The target is a PadR family transcriptional regulator from Eubacteriales.

Target sequence: MARGRSNFKMGTVEMIVLFLLQKQNLYGYQLTTLIKKQSNGNVIVTESTLYPTLYKLLKNGYISDREMPIGKRRIRVYYHLEDAGKDCLADLLEDYHEITVGIERILTSNLEFTEGKDESGD

Starting binder: MEFSEEEAAEIIRRYVESDDLSEEEEKLVAKAFLVLLKNGALDRLPEDYLSRAFRIAVRYEEKNNFNFLEDYIAQ

Modelled complex:
């Protein structure tokens, strides 16, 4: 079974990142590690997905970044959820819920078409 | 791209701990980051180096109205 669907819908990754940042400021390693750990390995976000996601969130003003010194020579970049990002997250969560409800209805339904049963005079 | 993956990684290792990069050096870091991103080779570097290089690249684009990350990522 193929696992680690790193290219699973970019919009879903945006939602997950914003949700985690709602809880506290986080840096890139924390984001990727938390996503993998909390999903029991079912959601893997690589750097190749993470940085384009962060780029879009930064450019839209949904998050900000800041450098923090750690020790003598290292600088860590933390991300922070902005108010516009909270609004975006609320919208993304609502969309995700509606989409997942819709998908579940498809997966649990039999094929059903508009039928001409009365029209065909069966 | 101008750099190999190894050259791009070396550029980032060389410059990301500096507090005093010239604009030309910032451009070099930004281009190196894009090479690694395009090639799926960001895992060649420690995360703190990547995040610092990323921030440098984003700030360079904003300061110079330059769009090479945006051109790759958007669309």
């Amino acid at each position: 079974m193929a696992r680690g669907r790193s290219n699973f819908k970019m919009g879903t990754v945006e939602m997950i990142v914003l949700f985690l940042l709602q809880k506290q400021n986080l840096y890139g390693y924390q984001l990727t590690t938390l996503i993998k750990k909390q999903s029991n390995g079912n959601v893997i976000v690589t750097e190749s997905t993470l940085y384009p996601t962060l780029y879009k969130l930064l450019k839209n003003g949904y998050i900000s970044d800041r450098e923090m010194p750690i020790g003598k020579r290292r600088i860590r970049v933390y991300y922070h959820l902005e108010d516009a990002g909270k609004d975006c997250l609320a919208d993304l969560l609502e969309d995700y819920h509606e989409i997942t409800v819709g998908i579940e209805r498809i997966l649990t339904s039999n094929l059903e078409f508009t039928e001409g049963k009365d029209e065909s005079g069966d | 791209m101008e750099f190999s993956e190894e050259e791009a990684a070396e550029i980032i290792r060389r410059y990301v701990e500096s507090d005093d990069l010239s604009e030309e050096e910032e451009k070099l870091v930004a281009k190196a980051f894009l090479v690694l991103l395009k090639n799926g080779a960001l895992d060649r570097l420690p995360e703190d180096y990547l995040s610092r290089a990323f921030r440098i690249a984003v700030r360079y684009e904003e300061k110079n109205n330059f769009n090479f990350l945006e051109d790759y990522i958007a669309q």

Every structure and binding outcome below is a computed prediction, and none is a measurement.

Trial 1. Flag on E17F+L50A+E70D+A74N: predicted affinity gain over the start. In a binder loop, E17 only grazes target R73, whereas F17 lays its ring against target R74 and I75. In helix 3, A50 keeps contact with target Y51 but no longer reaches target E47. In helix 4, D70 still hydrogen-bonds to target Y55 and adds a salt bridge to K59, while N74 brushes the same patch. The new packing and charge pair may both help, though neither is isolated. This variant becomes the reference.

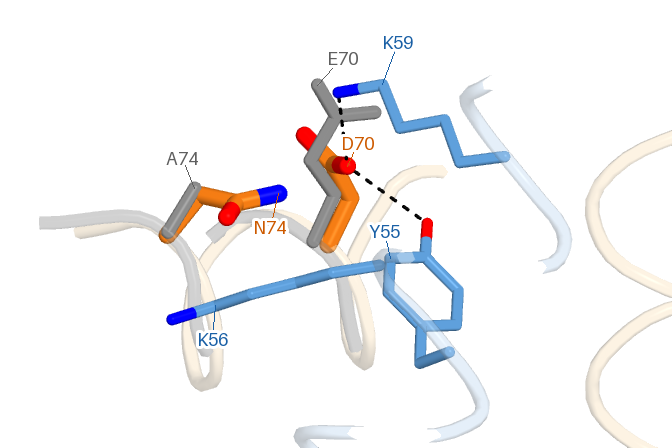
E70D+A74N beside target Y55, K56 and K59, with old side chains gray, new ones orange and target residues blue. Each close-up shows one of several predicted models, with close polar atoms joined by dashes; only those that persist from model to model count as bonds in the text.

Trial 2. The L42D+D48E+R55N+R59L change seems to hurt predicted binding badly. No reliable pose emerges, so only the old contacts can be read. In helix 3 of the reference, R55 forms salt bridges with target D65 and E67, and R59 with D65. Removing both positive charges plausibly leaves this acidic strand without a match. L42D also puts a charge where a loop leucine rests on target E47 and Y51. The reference stays.

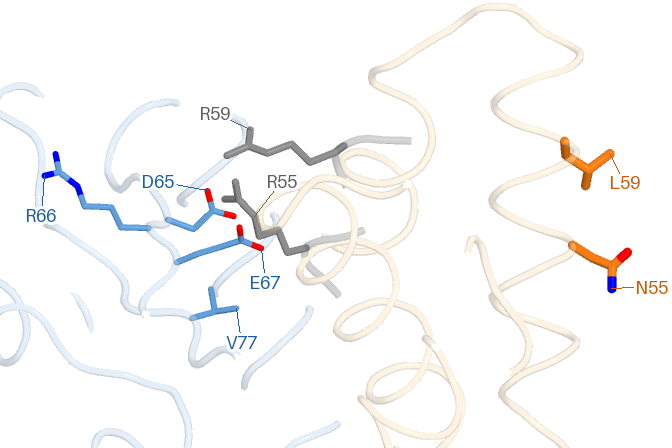
R55N+R59L laid onto the reference pose, near target D65, R66, E67 and V77.

Trial 3. The binder carrying G40I+L42V+P46L+R52E is predicted to underperform the reference by a wide margin. Binder R52 pairs with target E67 and leans on I75; E52 instead sets one negative charge near another. The loop contacts change little: I40 settles on target S48, V42 keeps the leucine's partners, and L46 still skims target R74. Repulsion is a likely contributor, although replacing a glycine and a proline could also reshape the loop. Nothing is kept.

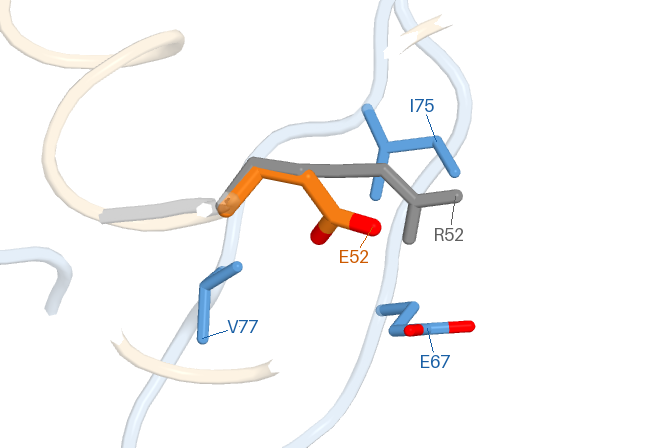
R52E with target E67, I75 and V77.

Trial 4. Evaluated F54Y+E61R+L69Q+D70N. Predicted verdict: large loss, with no dependable pose. In the reference, F54 of helix 3 sits among target Y51, L54, Y55 and L58, a nonpolar pocket where an added hydroxyl may find no partner. L69Q makes a hydrophobic contact with target Y55 polar, D70N removes the charge that pairs with target K59, and E61R reverses a charge beside Y55. Any of these could matter, and all are dropped.

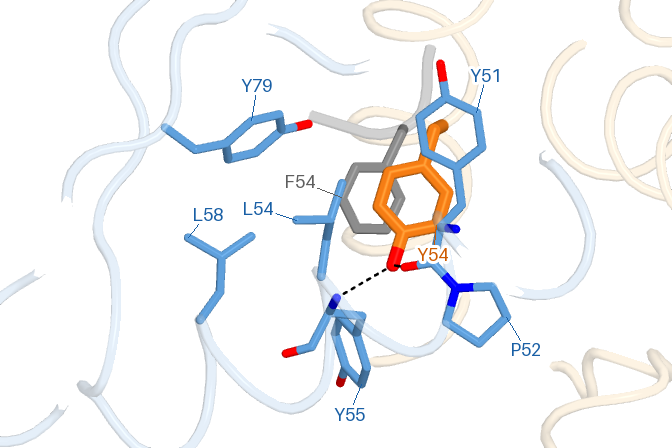
F54Y among target Y51, P52, L54, Y55, L58 and Y79.

Trial 5. Flag on L37F+E47D: predicted affinity loss. L37 in helix 2 rests on target P52, and the larger F37 reaches Y51 too. Binder E47, in the loop before helix 3, lies along target Y27, G28 and Y29 and hydrogen-bonds to the G28 backbone. The shorter D47 holds only Y29, bonding to its backbone. Either the reduced loop contact or an awkward fit of the ring could be responsible. The reference is unchanged.

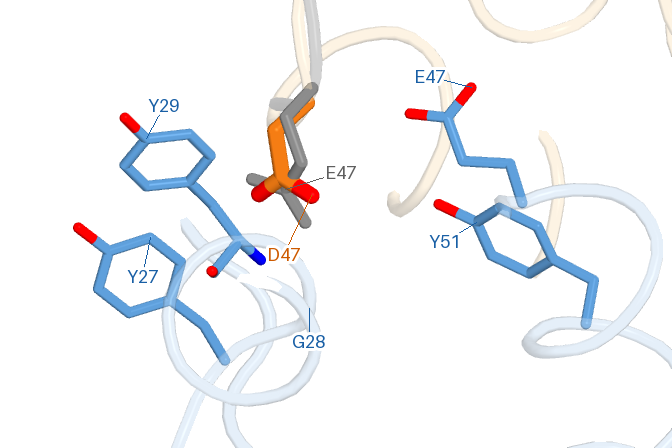
Binder E47D near target Y27, G28, Y29, E47 and Y51.

Trial 6. The L37D+A50R change appears to hurt in the prediction. D37 loses the leucine's hold on target P52, as might be expected of a short, charged side chain facing a nonpolar ring. R50 keeps target Y51 and gains a salt bridge to target E47, but the hydrogen bonds from binder D43 to target E47 and from binder D70 to target Y55 disappear. The new charge pair apparently does not cover the costs, and the variant is set aside.

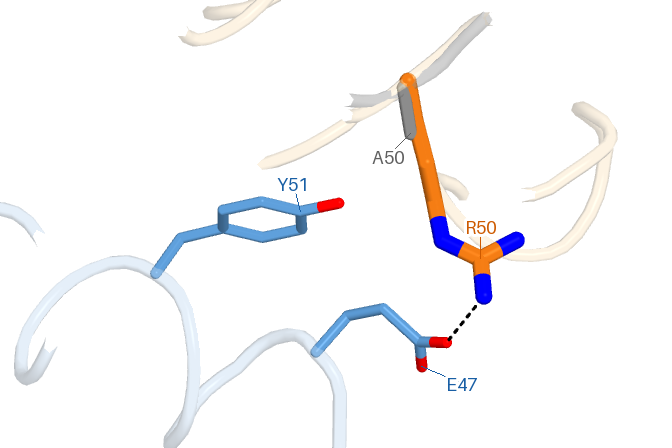
A50R beside target E47 and Y51.

Trial 7. With E61Q+I73N, the binder falls far short of the reference in predicted binding. Q61 gains packing and a hydrogen bond on target Y55, which E61 barely reaches. In helix 4, however, I73 spans target P52, Y55 and K56, and N73 retains only P52, with a hydrogen bond to its backbone. Losing the isoleucine's broad nonpolar contact probably outweighs both new bonds. Neither substitution is kept.

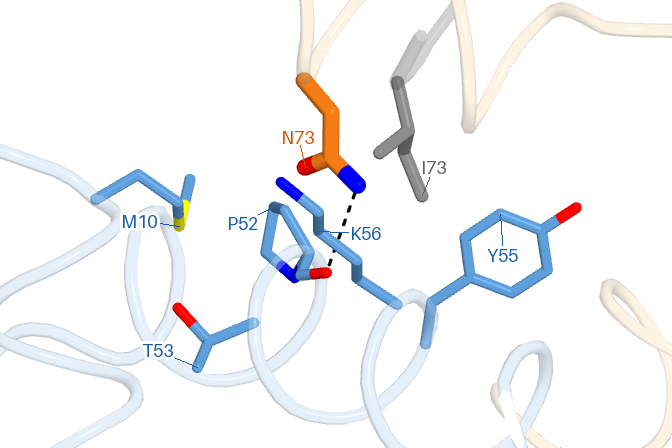
I73N with target M10, P52, T53, Y55 and K56.

Trial 8. Evaluated F17E+D43N+S51E+F54R. Computed verdict: large loss. No trustworthy pose is found. F54R places a charge at the position that fills the target's nonpolar pocket, and S51E puts a longer, acidic side chain where a serine fits against target V77. F17E removes the ring that packs on target R74 and I75. D43N may be milder, since D43 bonds to target E47 through its backbone. The reference stands.

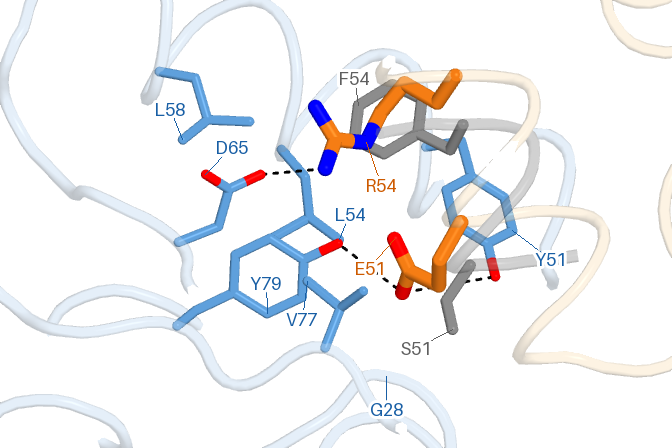
F54R+S51E near target G28, Y51, L54, L58, D65, V77 and Y79.

Trial 9. Flag on F33M+E47V+F54N+N74Q: large predicted affinity loss. N54 contacts only target Y51, giving up L54, Y55 and L58. M33 in helix 2 preserves the phenylalanine's contact with Y51, V47 loses its grip on target Y27 to Y29, and Q74 drifts clear of the target. The vacated pocket is a reasonable suspect, in line with trials 4 and 8, though position 54 never changes alone. The variant is dropped.

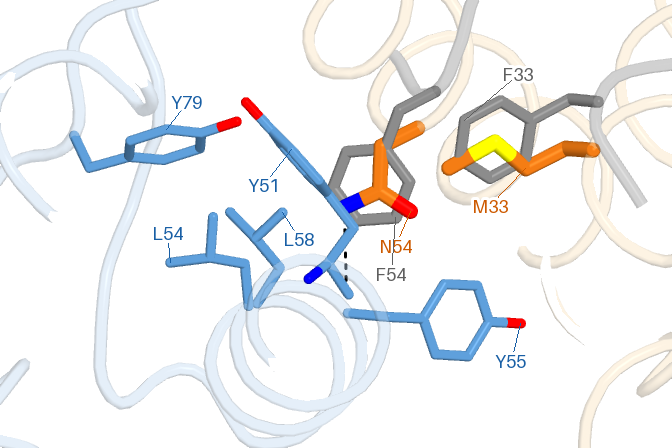
F54N+F33M with target Y51, L54, Y55, L58 and Y79.

Trial 10. The L37W+R52N change looks very harmful to modelled binding. W37 extends beyond target P52 to Y51 and Y55, while binder F33 loses Y51 and binder F17 loses target I75. N52 trades the salt bridge with target E67 for a hydrogen bond to the I75 backbone. The tryptophan touches more of the target but may displace its neighbours in doing so. The reference remains.

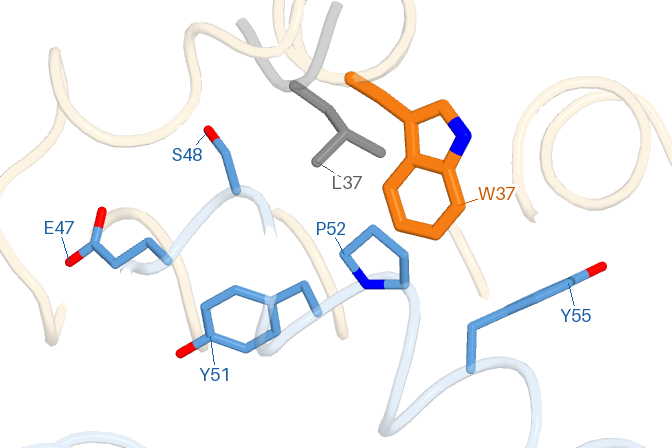
L37W beside target E47, S48, Y51, P52 and Y55.

Trial 11. The binder carrying L42P+D43N+E47D+D70E roughly matches the reference in predicted binding. P42 and N43 preserve their predecessors' contacts. D47 this time stays along target Y27 to Y29, despite the like charge of target E47 nearby. E70 still packs on target Y55 but loses its hydrogen bond and the K59 salt bridge, so these seem dispensable. The tolerance of E47D shifts suspicion in trial 5 toward L37F. With no gain, the reference is retained.

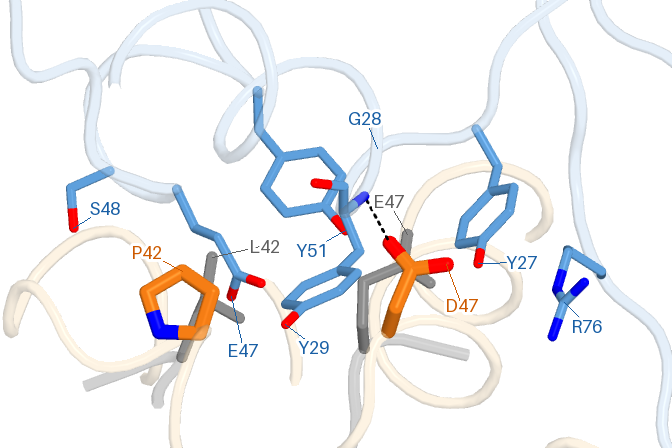
Binder E47D+L42P near target Y27, G28, Y29, E47, S48, Y51 and R76.

Trial 12. Evaluated E47G+R52T. Predicted verdict: about neutral. G47 abandons target Y27 to Y29, and T52 loses the salt bridge to target E67, only brushing I75 and V77. Binder D48 switches its salt bridge from target R74 to R76, which may compensate in part. Neither original side chain appears essential. This points toward L37W in trial 10, and suggests that removing the charge at 52 is gentler than reversing it. The reference stays.

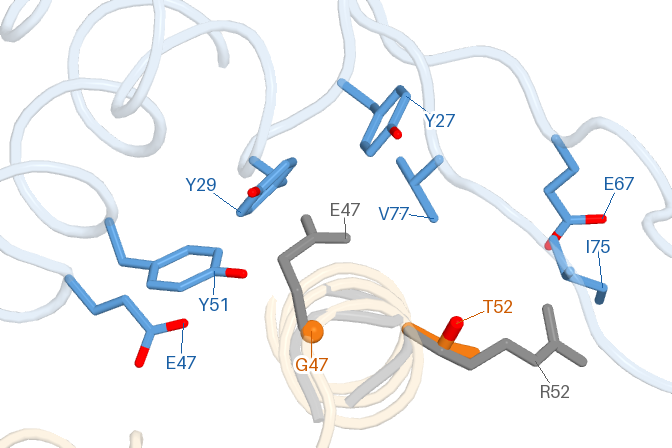
Binder E47G+R52T with target Y27, Y29, E47, Y51, E67, I75 and V77.

Trial 13. Flag on L37D+A50V+R55E+E61L: large predicted affinity loss, without a credible pose. R55E replaces the partner of target D65 and E67 with a charge that should repel both. L37D again removes the leucine on target P52, A50V adds bulk beside target Y51, and E61L alters a marginal contact. The result is worse than trial 6, which shares L37D, consistent with an added cost from the charge reversal. None of this is carried forward.

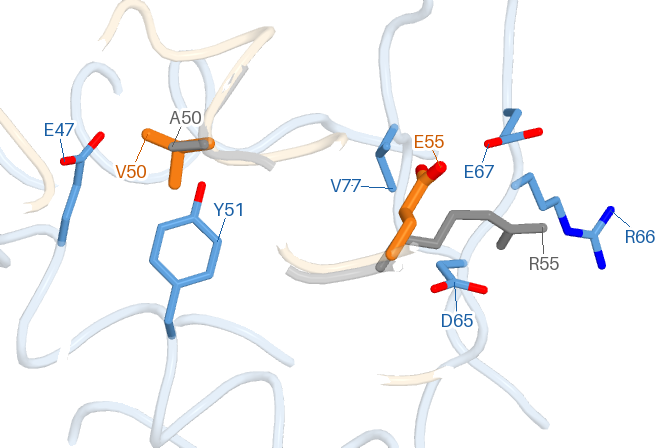
R55E+A50V laid onto the reference pose, near target E47, Y51, D65, R66, E67 and V77.

Trial 14. The D48Y+A50M+E61S+D70E change seems to hurt considerably in the model. Y48 swaps the loop's salt bridge with target R74 for a hydrogen bond and packing on I70 and R74. M50 hardly meets target Y51 despite its size, S61 stays marginal, and E70 leaves the target altogether. As D70E is tolerated in trial 11, the lost charge at 48 or the bulk at 50 may be shifting the binder. The reference holds.

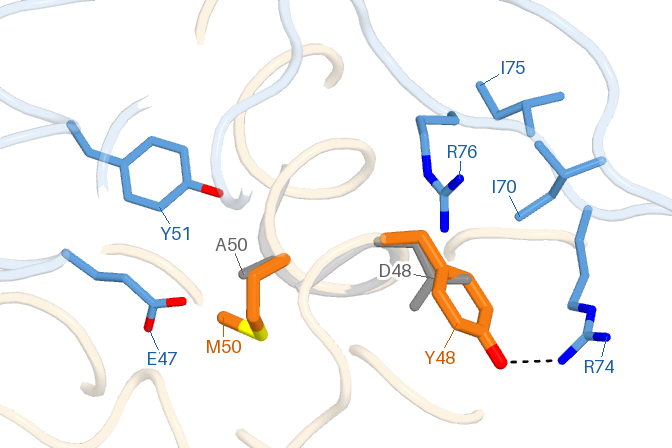
D48Y+A50M with target E47, Y51, I70, R74, I75 and R76.

Trial 15. With K31L+S51G, the binder is predicted to outperform the reference. Position 31 in helix 2 makes no stable target contact as either residue. G51 keeps the backbone hydrogen bond to target Y51 and gives up the serine's contact with V77. Binder E47 rearranges, leaving the target G28 backbone for hydrogen bonds to Y27 and R74 and a salt bridge to R76. Glycine may let helix 3 sit closer, or L31 may steady the fold, but the contacts do not settle the cause. This variant becomes the reference.

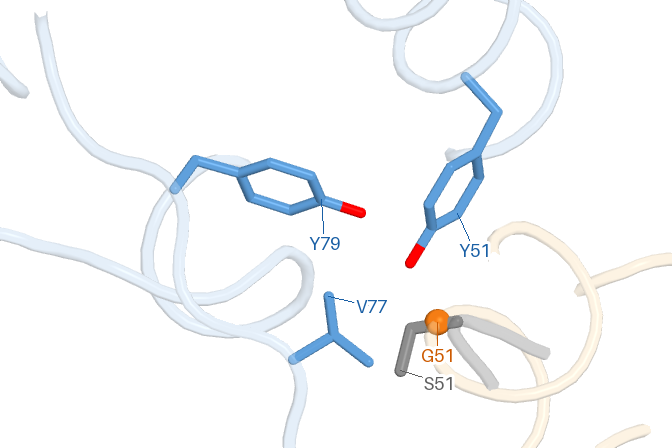
S51G beside target Y51, V77 and Y79.

Trial 16. Evaluated L37T+D43N. Computed verdict: large loss. In the new reference, L37 covers target S48 and P52; the smaller, more polar T37 reaches only P52. N43 loses a faint contact with target E47, and binder I73 slips off target K56. D43N is part of the neutral trial 11, on the earlier reference, so L37T is the likelier cause. Both are discarded.

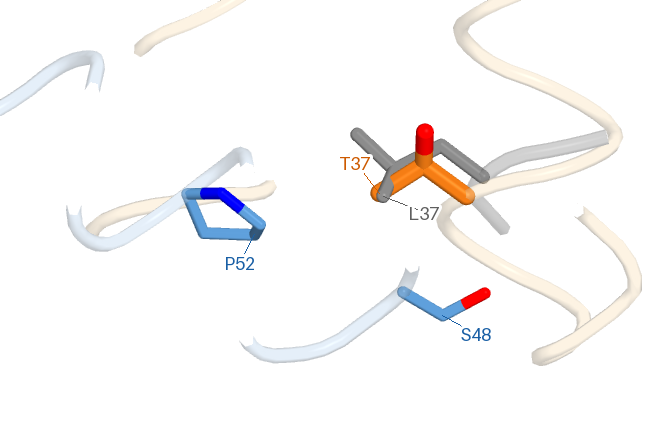
L37T with target S48 and P52.

The best design is that of trial 15, which has a confidently modelled interface and is predicted to bind better than the start. It carries E17F+K31L+L50A+S51G+E70D+A74N.

Final binder: MEFSEEEAAEIIRRYVFSDDLSEEEEKLVALAFLVLLKNGALDRLPEDYAGRAFRIAVRYEEKNNFNFLDDYINQ

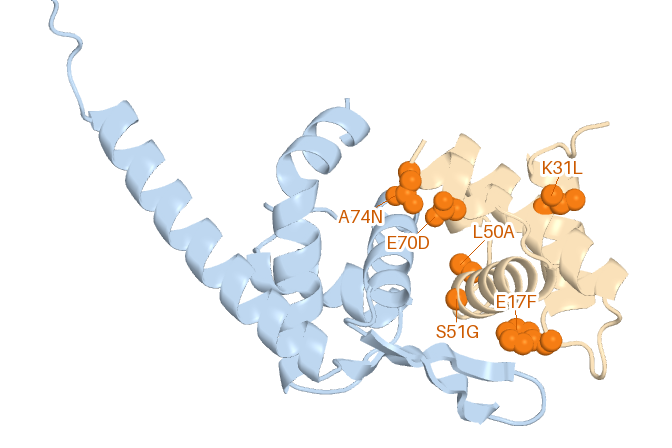
The whole final complex, with the target pale blue, the binder pale orange and side chains that differ from the start as orange spheres.

The predictions favor a nonpolar core against the target helix bearing Y51, P52 and Y55, although every inference comes from grouped substitutions. Binder F54 fills the pocket of target Y51, L54, Y55 and L58, and every variant with tyrosine, arginine or asparagine there fares far worse. Position 37 appears to need leucine's size and character on target P52, since larger, smaller and charged replacements all accompany losses. Binder I73, F33, V58 and L69 extend this hydrophobic surface. The best design has small residues at 50 and 51, next to target Y51, and an aromatic ring at 17 against target R74 and I75.

Around that core, the predictions favor complementary charges: binder R55 facing target D65 and E67, and binder D48 facing target R74 and R76. Positions 43, 47, 52 and 70 tolerate some change. They disfavor acidic residues at 52 or 55, bulk at 37 or 50, and giving up hydrophobic packing at 54 or 73 for a single hydrogen bond.